Side-chain swaps in a nanobody against a bacterial PIN domain nuclease

The site on this bacterial PIN domain nuclease posed a problem of mixed chemistry. Its helices presented aliphatic and aromatic side chains among charged and amide groups, so a binder had to cover greasy surface without stranding polar atoms away from water. All structures and outcomes here were computed, so each verdict on binding is a prediction from a modelled interface, not a measurement.

Target sequence: MKKKFLIDTDIIIYWLANKYPSIDLRMKQAGRKSVFISSITVAELYFGAYNSVRKEENLGVAEGLLAKIDIVPFDEKAGKYFGEMKASLKRKGRIISDSDIFIAATAFSNNLILVTNNEEHFGRIKNLTIENWAS

Starting nanobody: QVQLQESGGGLVQAGGSLRLSCAASGSTSNIYTMGWYRQAPGKQRELVAAILGSIFESYANSVKGRFTISRDNAANTVYLQMNSLKPEDTAVYYCNVRLFSPSFNARSYWGQGTQVTVSS

Predicted complex (target, then binder):
Amino acid sequence: MKKKFLIDTDIIIYWLANKYPSIDLRMKQAGRKSVFISSITVAELYFGAYNSVRKEENLGVAEGLLAKIDIVPFDEKAGKYFGEMKASLKRKGRIISDSDIFIAATAFSNNLILVTNNEEHFGRIKNLTIENWAS
Amino acid sequence: QVQLQESGGGLVQAGGSLRLSCAASGSTSNIYTMGWYRQAPGKQRELVAAILGSIFESYANSVKGRFTISRDNAANTVYLQMNSLKPEDTAVYYCNVRLFSPSFNARSYWGQGTQVTVSS
Repeated sequence: MKKKFLIDTDIIIYWLANKYPSIDLRMKQAGRKSVFISSITVAELYFGAYNSVRKEENLGVAEGLLAKIDIVPFDEKAGKYFGEMKASLKRKGRIISDSDIFIAATAFSNNLILVTNNEEHFGRIKNLTIENWAS
Repeated sequence: QVQLQESGGGLVQAGGSLRLSCAASGSTSNIYTMGWYRQAPGKQRELVAAILGSIFESYANSVKGRFTISRDNAANTVYLQMNSLKPEDTAVYYCNVRLFSPSFNARSYWGQGTQVTVSS
């Protein structure tokens, strides 16, 4: 079965900034049909652009990427996993942000490998497959 | 500051080929997109081809199958291989690079342009 990846927001930002060459290498190795972002990442990129001094230029960055990369929406199936994951993390006292749980639930419900540089936070989620392309 | 140096333009017969090059120098570490635009007299500047990272290529419909964009990351250089040239490809071709930082500080830089003339 060919591996498919959901790229978290921080990894996308590092990739666009060319901060870690390993990210672009792994993107190329996976191929454009095997890399995805969450609709939550779309929202975060637009927030970053609208909250910036150079709004027009940063909107161009966001829209340029979004025209090319496949987007996975947050849906009812992912919502069930979000609820289960958040309740489990709360019971264990191991809180992570709602944005991270939305992204994790999207990855899990679609059988995608989550690509993140925050292995500690996402490692708290049982049965989630994680890779770090920034290392 | 990024400086762009274009080369490879000129006069060519219809059906011929040219290869454009654009070398970027200066503060080039955070270039995320490199590309080519063109402007014919009396027309608006239009995208010809761009490459985002090493994975996402895009082409204007009018050049698909004839033009190929590539980049050499070690040399910070982008190329446009133009085959099966037509008179309607006659234009000034501009190199463009786009930079991005995690602080959302996007920048864009343009070359001076190189003339491509395709005779019938």

Numbering ran sequentially along each chain, not by an antibody scheme. At the start, the binder's CDR1 met the target around L16 and N18, CDR2 covered the target's W15, and CDR3 stretched from the target's I13 to R54. Each trial applied swaps to the parent, the best design so far.

1. The swaps Y32->W, L52->G, F104->I and R107->Q, spread over all three loops, together gave a large predicted loss. In the parent, the binder's Y32 had rested on target L16 and V61, its L52 on target W15 and L65, its F104 among target I13, G48, A49 and N58, and its R107 against target R54. The variant could not be placed reliably. Lost nonpolar bulk was a plausible cause, but no swap was isolated.

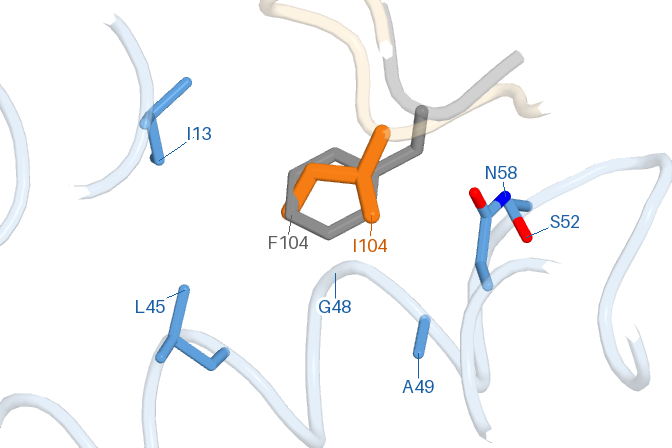
F104->I near target I13, G48, A49 and N58, with the old side chain gray, the new one orange and target residues blue. Each close-up shows one of several predicted models, with close polar atoms joined by dashes; the text goes by what most predictions agree on, which may be fewer bonds.

2. With I55->L in CDR2, predicted binding was about unchanged, and the parent stayed. Leucine kept isoleucine's contacts with target W15, M27, G31 and R32, suggesting that this patch accepted either shape. New contacts from binder S54 to target K28 and binder F104 to target L45 brought no evident benefit.

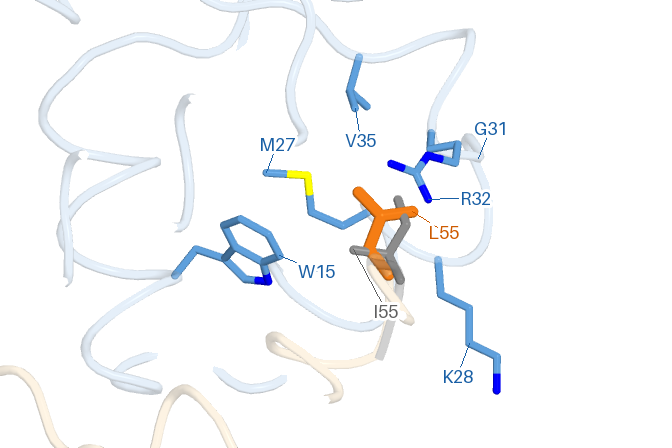
I55->L among target W15, M27, G31 and R32.

3. Combining G53->D, I55->L and E57->R in CDR2 with R107->K in CDR3 made the nanobody far less likely to bind, by the model. No dependable complex emerged. Binder G53 had grazed target W15 and D24, and binder E57 target R32, so both swaps there risked bringing like charges together. Repulsion was only an inference, though leucine had already been tolerated alone.

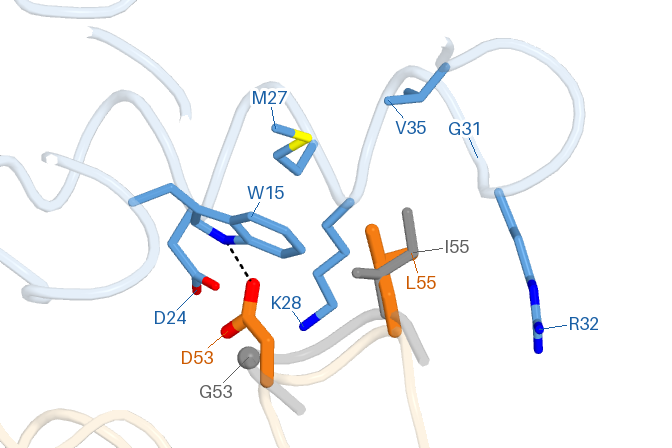
I55->L and G53->D near target W15, D24, M27 and R32.

4. A variant carrying I55->L, F56->W, E57->F and F104->M was predicted to bind far more weakly. Its position on the target was uncertain. The binder's F56 had fitted among target W15, R32, K68 and I69, where tryptophan may have been too large, while methionine removed the flat ring of binder F104. The contributions could not be separated.

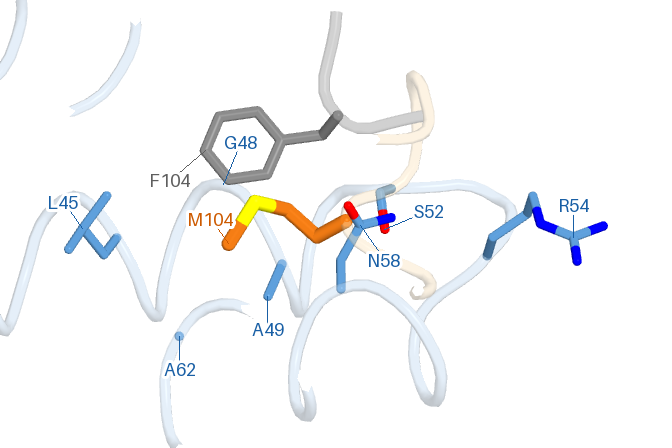
F104->M near target G48, A49 and N58, with the variant laid onto the parent's pose.

5. A106->K in CDR3 produced a large predicted loss. The alanine had sat against target E57 and N58, its backbone hydrogen-bonded to target R54. Lysine might have paired with the glutamate, but the model found no convincing complex. The long cation probably lacked room or was repelled by the arginine.

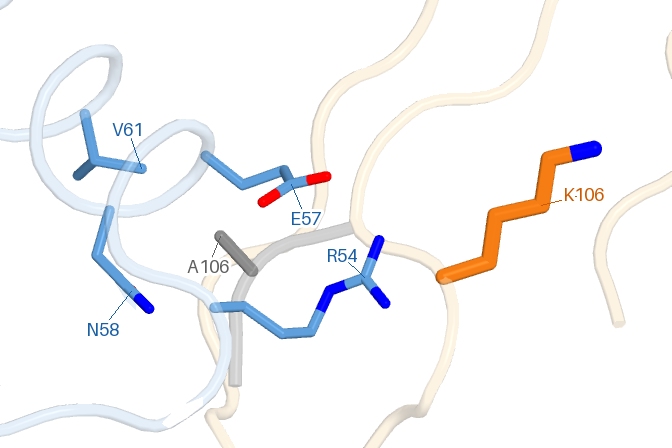
A106->K near target R54, E57 and N58, with the variant laid onto the parent's pose.

6. After P102->V in CDR3, the nanobody was predicted to bind more tightly, and it became the parent. Proline had touched target I13 and A17, whereas valine touched I13 and Y14. The branched side chain may have fitted this nonpolar surface better, and removing proline's ring may also have relaxed the loop.

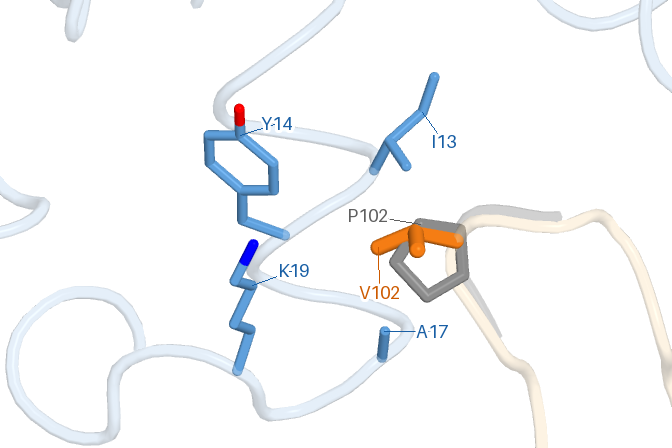
P102->V beside target I13, Y14 and A17.

7. The neighbouring swap S101->R was predicted to bind much worse. Both serine and arginine only brushed target A17. Binder A106 gained a backbone hydrogen bond to target N58, while binder N73 lost its bond to target D24. These shifts did not clearly explain so large a loss.

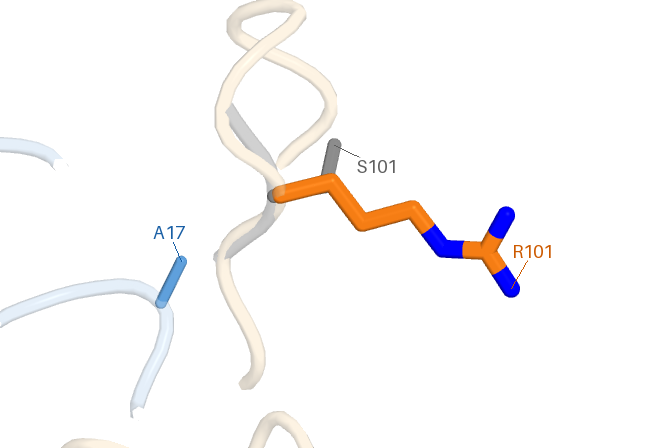
S101->R beside target A17.

8. N105->S, also in CDR3, left the design less likely to bind, by the model. Old and new residues alike lay at the fringe of target R54 and N58, so the contacts offered no explanation. Asparagine may have helped shape the loop.

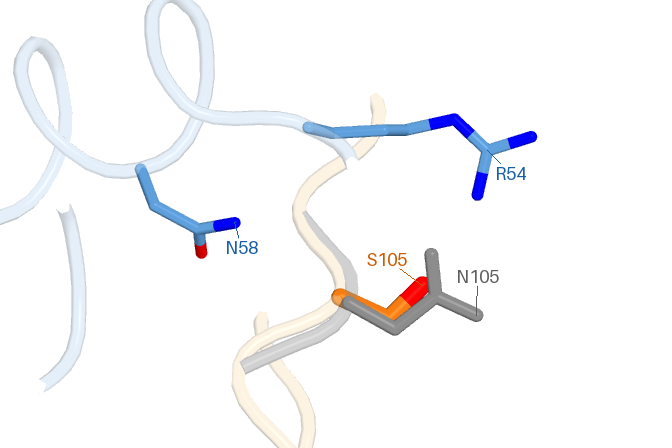
N105->S near target R54 and N58.

9. G53->Q in CDR2 brought a predicted gain and was carried forward. Glycine had scarcely reached target W15 and D24. Glutamine lay along W15 and hydrogen-bonded to its backbone and to target N18, so its neutral amide apparently filled a gap while finding polar partners. In CDR1, binder N30 gained a hydrogen bond to the target's A17 backbone, and the binder's I31 backbone one to target N18. Binder F100 also reached target I13. The bond from binder N73 to target D24 vanished here too, suggesting it was dispensable.

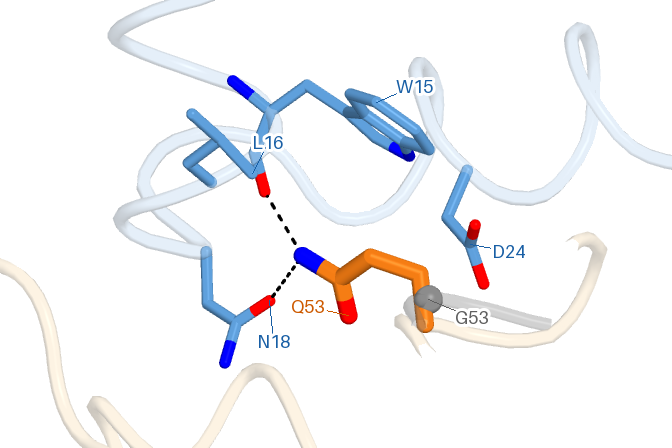
G53->Q among target W15, L16, N18 and D24.

10. S58->E in CDR2 made no appreciable difference to predicted binding and was not kept. Serine had only skimmed target K68, whereas glutamate leaned against it and formed a salt bridge. The backbone of binder E57 also bonded to target R32. The ion pair perhaps repaid little more than the cost of displacing water.

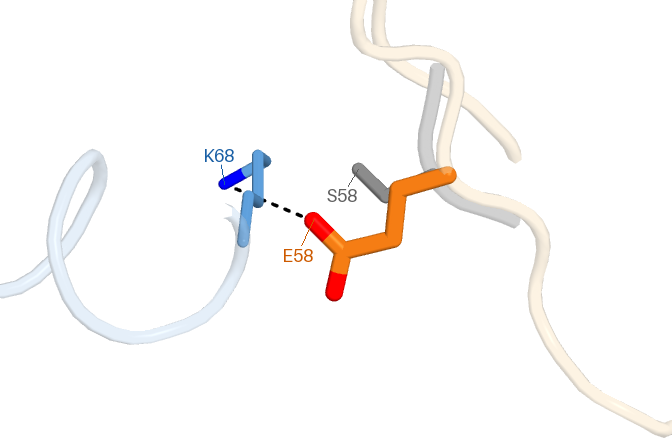
S58->E beside target K68.

11. With F104->T in CDR3, binding was predicted to be far weaker. The phenylalanine had nestled among target I13, G48, A49 and N58, with a backbone hydrogen bond to N58. Threonine held no lasting contact. Binder V102 also lost target I13 and Y14, and binder A106 came away from target N58, although binder N73 regained target D24. The ring appeared to anchor the loop, using space left by the target's small glycine and alanine.

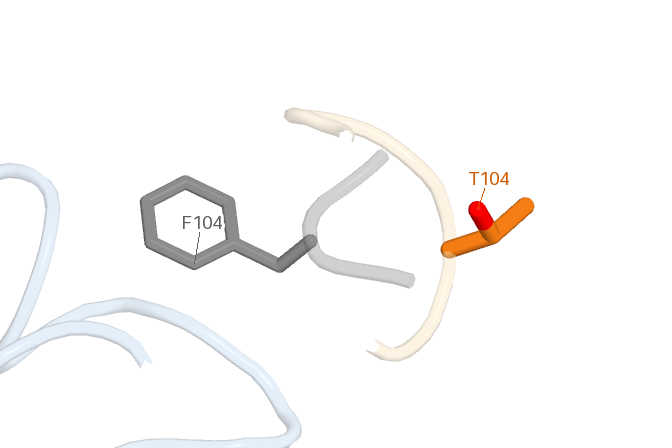
F104->T, with the parent laid onto the variant's pose and no target residue close enough to be drawn.

12. S101->T left predicted binding level with the parent, which was retained. Threonine, like serine, made only glancing contact with target A17. Set against the arginine result, this suggested that the position suited small, neutral side chains.

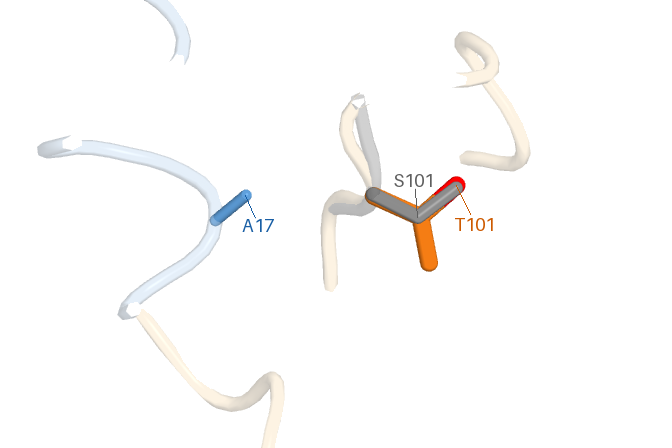
S101->T beside target A17.

13. V102->W was predicted to bind worse. Tryptophan gave up valine's contacts with target I13 and Y14 and rested on A17, which proline had also touched. Binder N30 lost its bond to the target's A17 backbone, and binder F100 lost target I13. The indole was probably too bulky to sit where valine had.

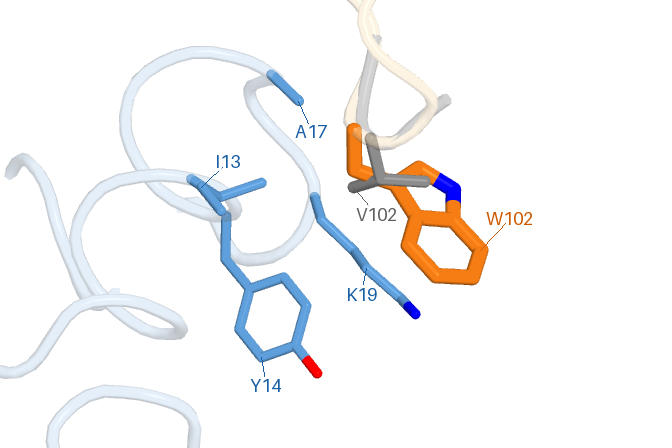
V102->W near target I13, Y14 and A17.

14. Together, T33->Y, I55->L, S58->E and S101->T made the nanobody more likely to bind, by the model, and all were carried forward. Binder residue 33, in CDR1, had no persistent target contact before or after. Binder L55 added target G31 and V35 to the W15, M27 and R32 that isoleucine touched in this parent. Binder E58 formed its salt bridge with target K68, binder T101 stayed marginal to target A17, and binder S54 met target K28. Three of these swaps had been neutral alone on earlier parents, and T33->Y was never isolated, so none could take the credit.

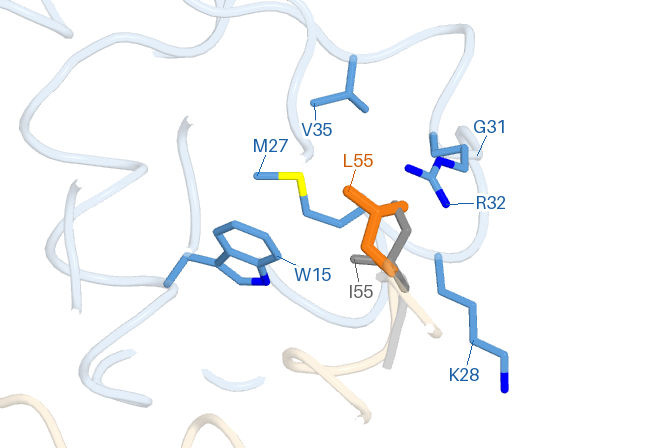
I55->L among target W15, M27, G31, R32 and V35.

15. The set Y32->H, L52->I, F100->P and R107->A gave a large predicted loss. No reliable binding geometry was found. The binder's F100 had covered target I13, L16, A17 and V61, its Y32 target L16 and V61, its L52 target W15, and its R107 target R54. Replacing both aromatics plausibly uncovered their shared nonpolar patch, though the other swaps may have contributed.

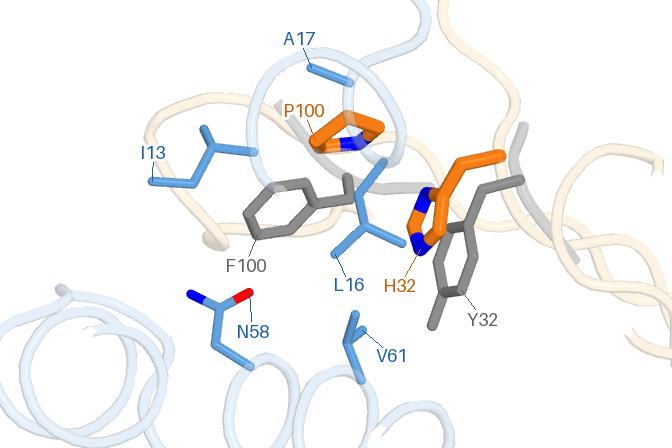
F100->P and Y32->H near target I13, L16, A17 and V61.

16. R107->W in CDR3 was predicted to bind about as well as the parent and was not adopted. Tryptophan kept the contact with target R54 while removing the closeness of two positive charges. That repulsion was presumably mild, or its relief was offset elsewhere.

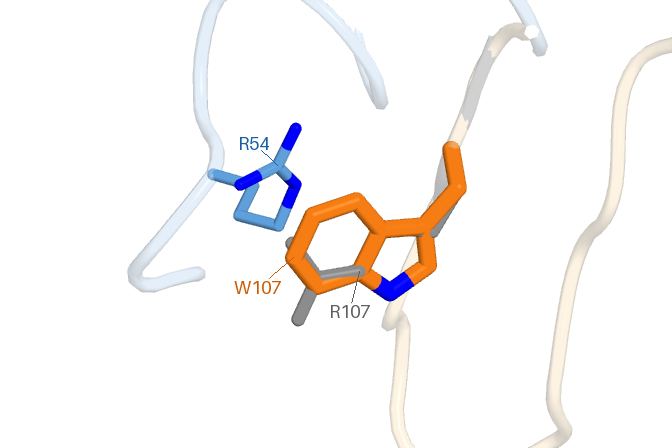
R107->W beside target R54.

17. With S54->Y, F56->K, A106->W and R107->E, the design was predicted to bind far worse. The model could not settle on a complex. Tyrosine removed the serine hydroxyl that had bonded to target D24, lysine put a cation near target R32 and K68, and tryptophan may have crowded target E57 and N58. Any attraction between binder E107 and target R54 could not be judged separately.

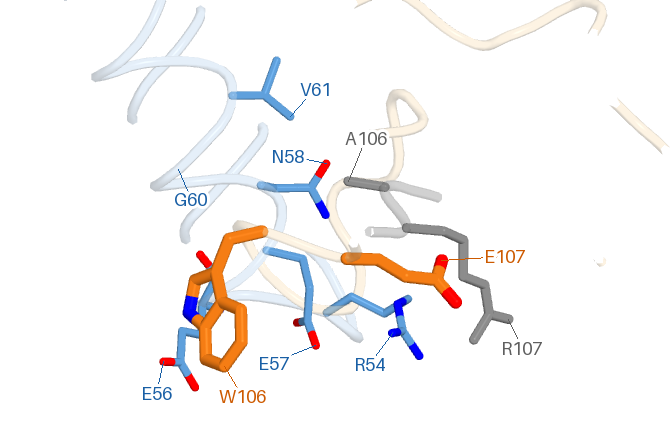
A106->W and R107->E near target R54, E57 and N58, with the variant laid onto the parent's pose.

18. L55->K in CDR2 made binding far less likely, by the model. Leucine had been set among target W15, M27, G31, R32 and V35, while the lysine variant had no trustworthy placement. Since isoleucine and leucine both suited this patch, partly burying a positive charge beside the target's R32 was the probable cause.

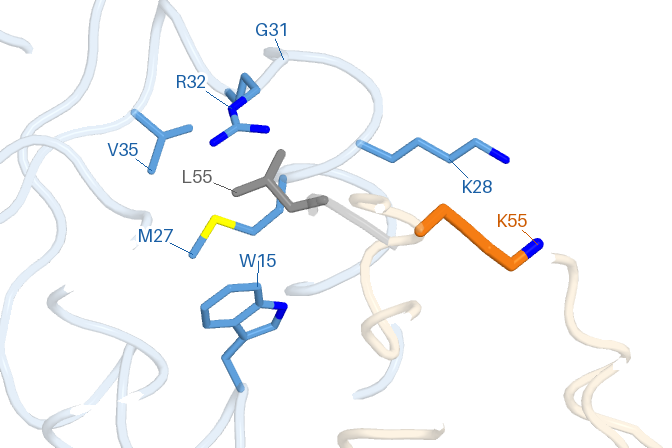
L55->K among target W15, M27, R32 and V35, with the variant laid onto the parent's pose.

The best design came from trial 14 and carried T33->Y, G53->Q, I55->L, S58->E, S101->T and P102->V. It was predicted to bind far better than the starting nanobody, with a confidently modelled interface.

Final nanobody: QVQLQESGGGLVQAGGSLRLSCAASGSTSNIYYMGWYRQAPGKQRELVAAILQSLFEEYANSVKGRFTISRDNAANTVYLQMNSLKPEDTAVYYCNVRLFTVSFNARSYWGQGTQVTVSS

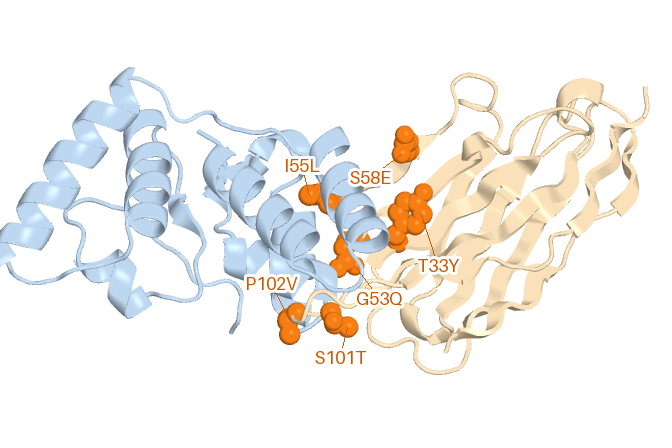
The whole final complex, with the target pale blue, the binder pale orange and side chains that differ from the start as orange spheres.

The predictions favored nonpolar anchors joined by neutral hydrogen bonds. In CDR3, they favored phenylalanine at binder position 104 against target G48 and A49, compact valine at 102 against target I13 and Y14, small residues at 101 and 106, and asparagine over serine at 105. In CDR2, they favored leucine or isoleucine at binder position 55 beside target W15 and M27, and glutamine at 53 bonding to target W15 and N18. The binder's Y32, L52, S54, F56 and F100 also carried the modelled interface, but were changed only in groups, so the case for keeping each was weaker. Forming a salt bridge to target K68 or relieving the like charge at target R54 brought no predicted gain alone. The changes to avoid, by the model, were long cations at binder positions 55, 101 and 106, excess bulk at 102, and a small polar residue in place of the ring at 104.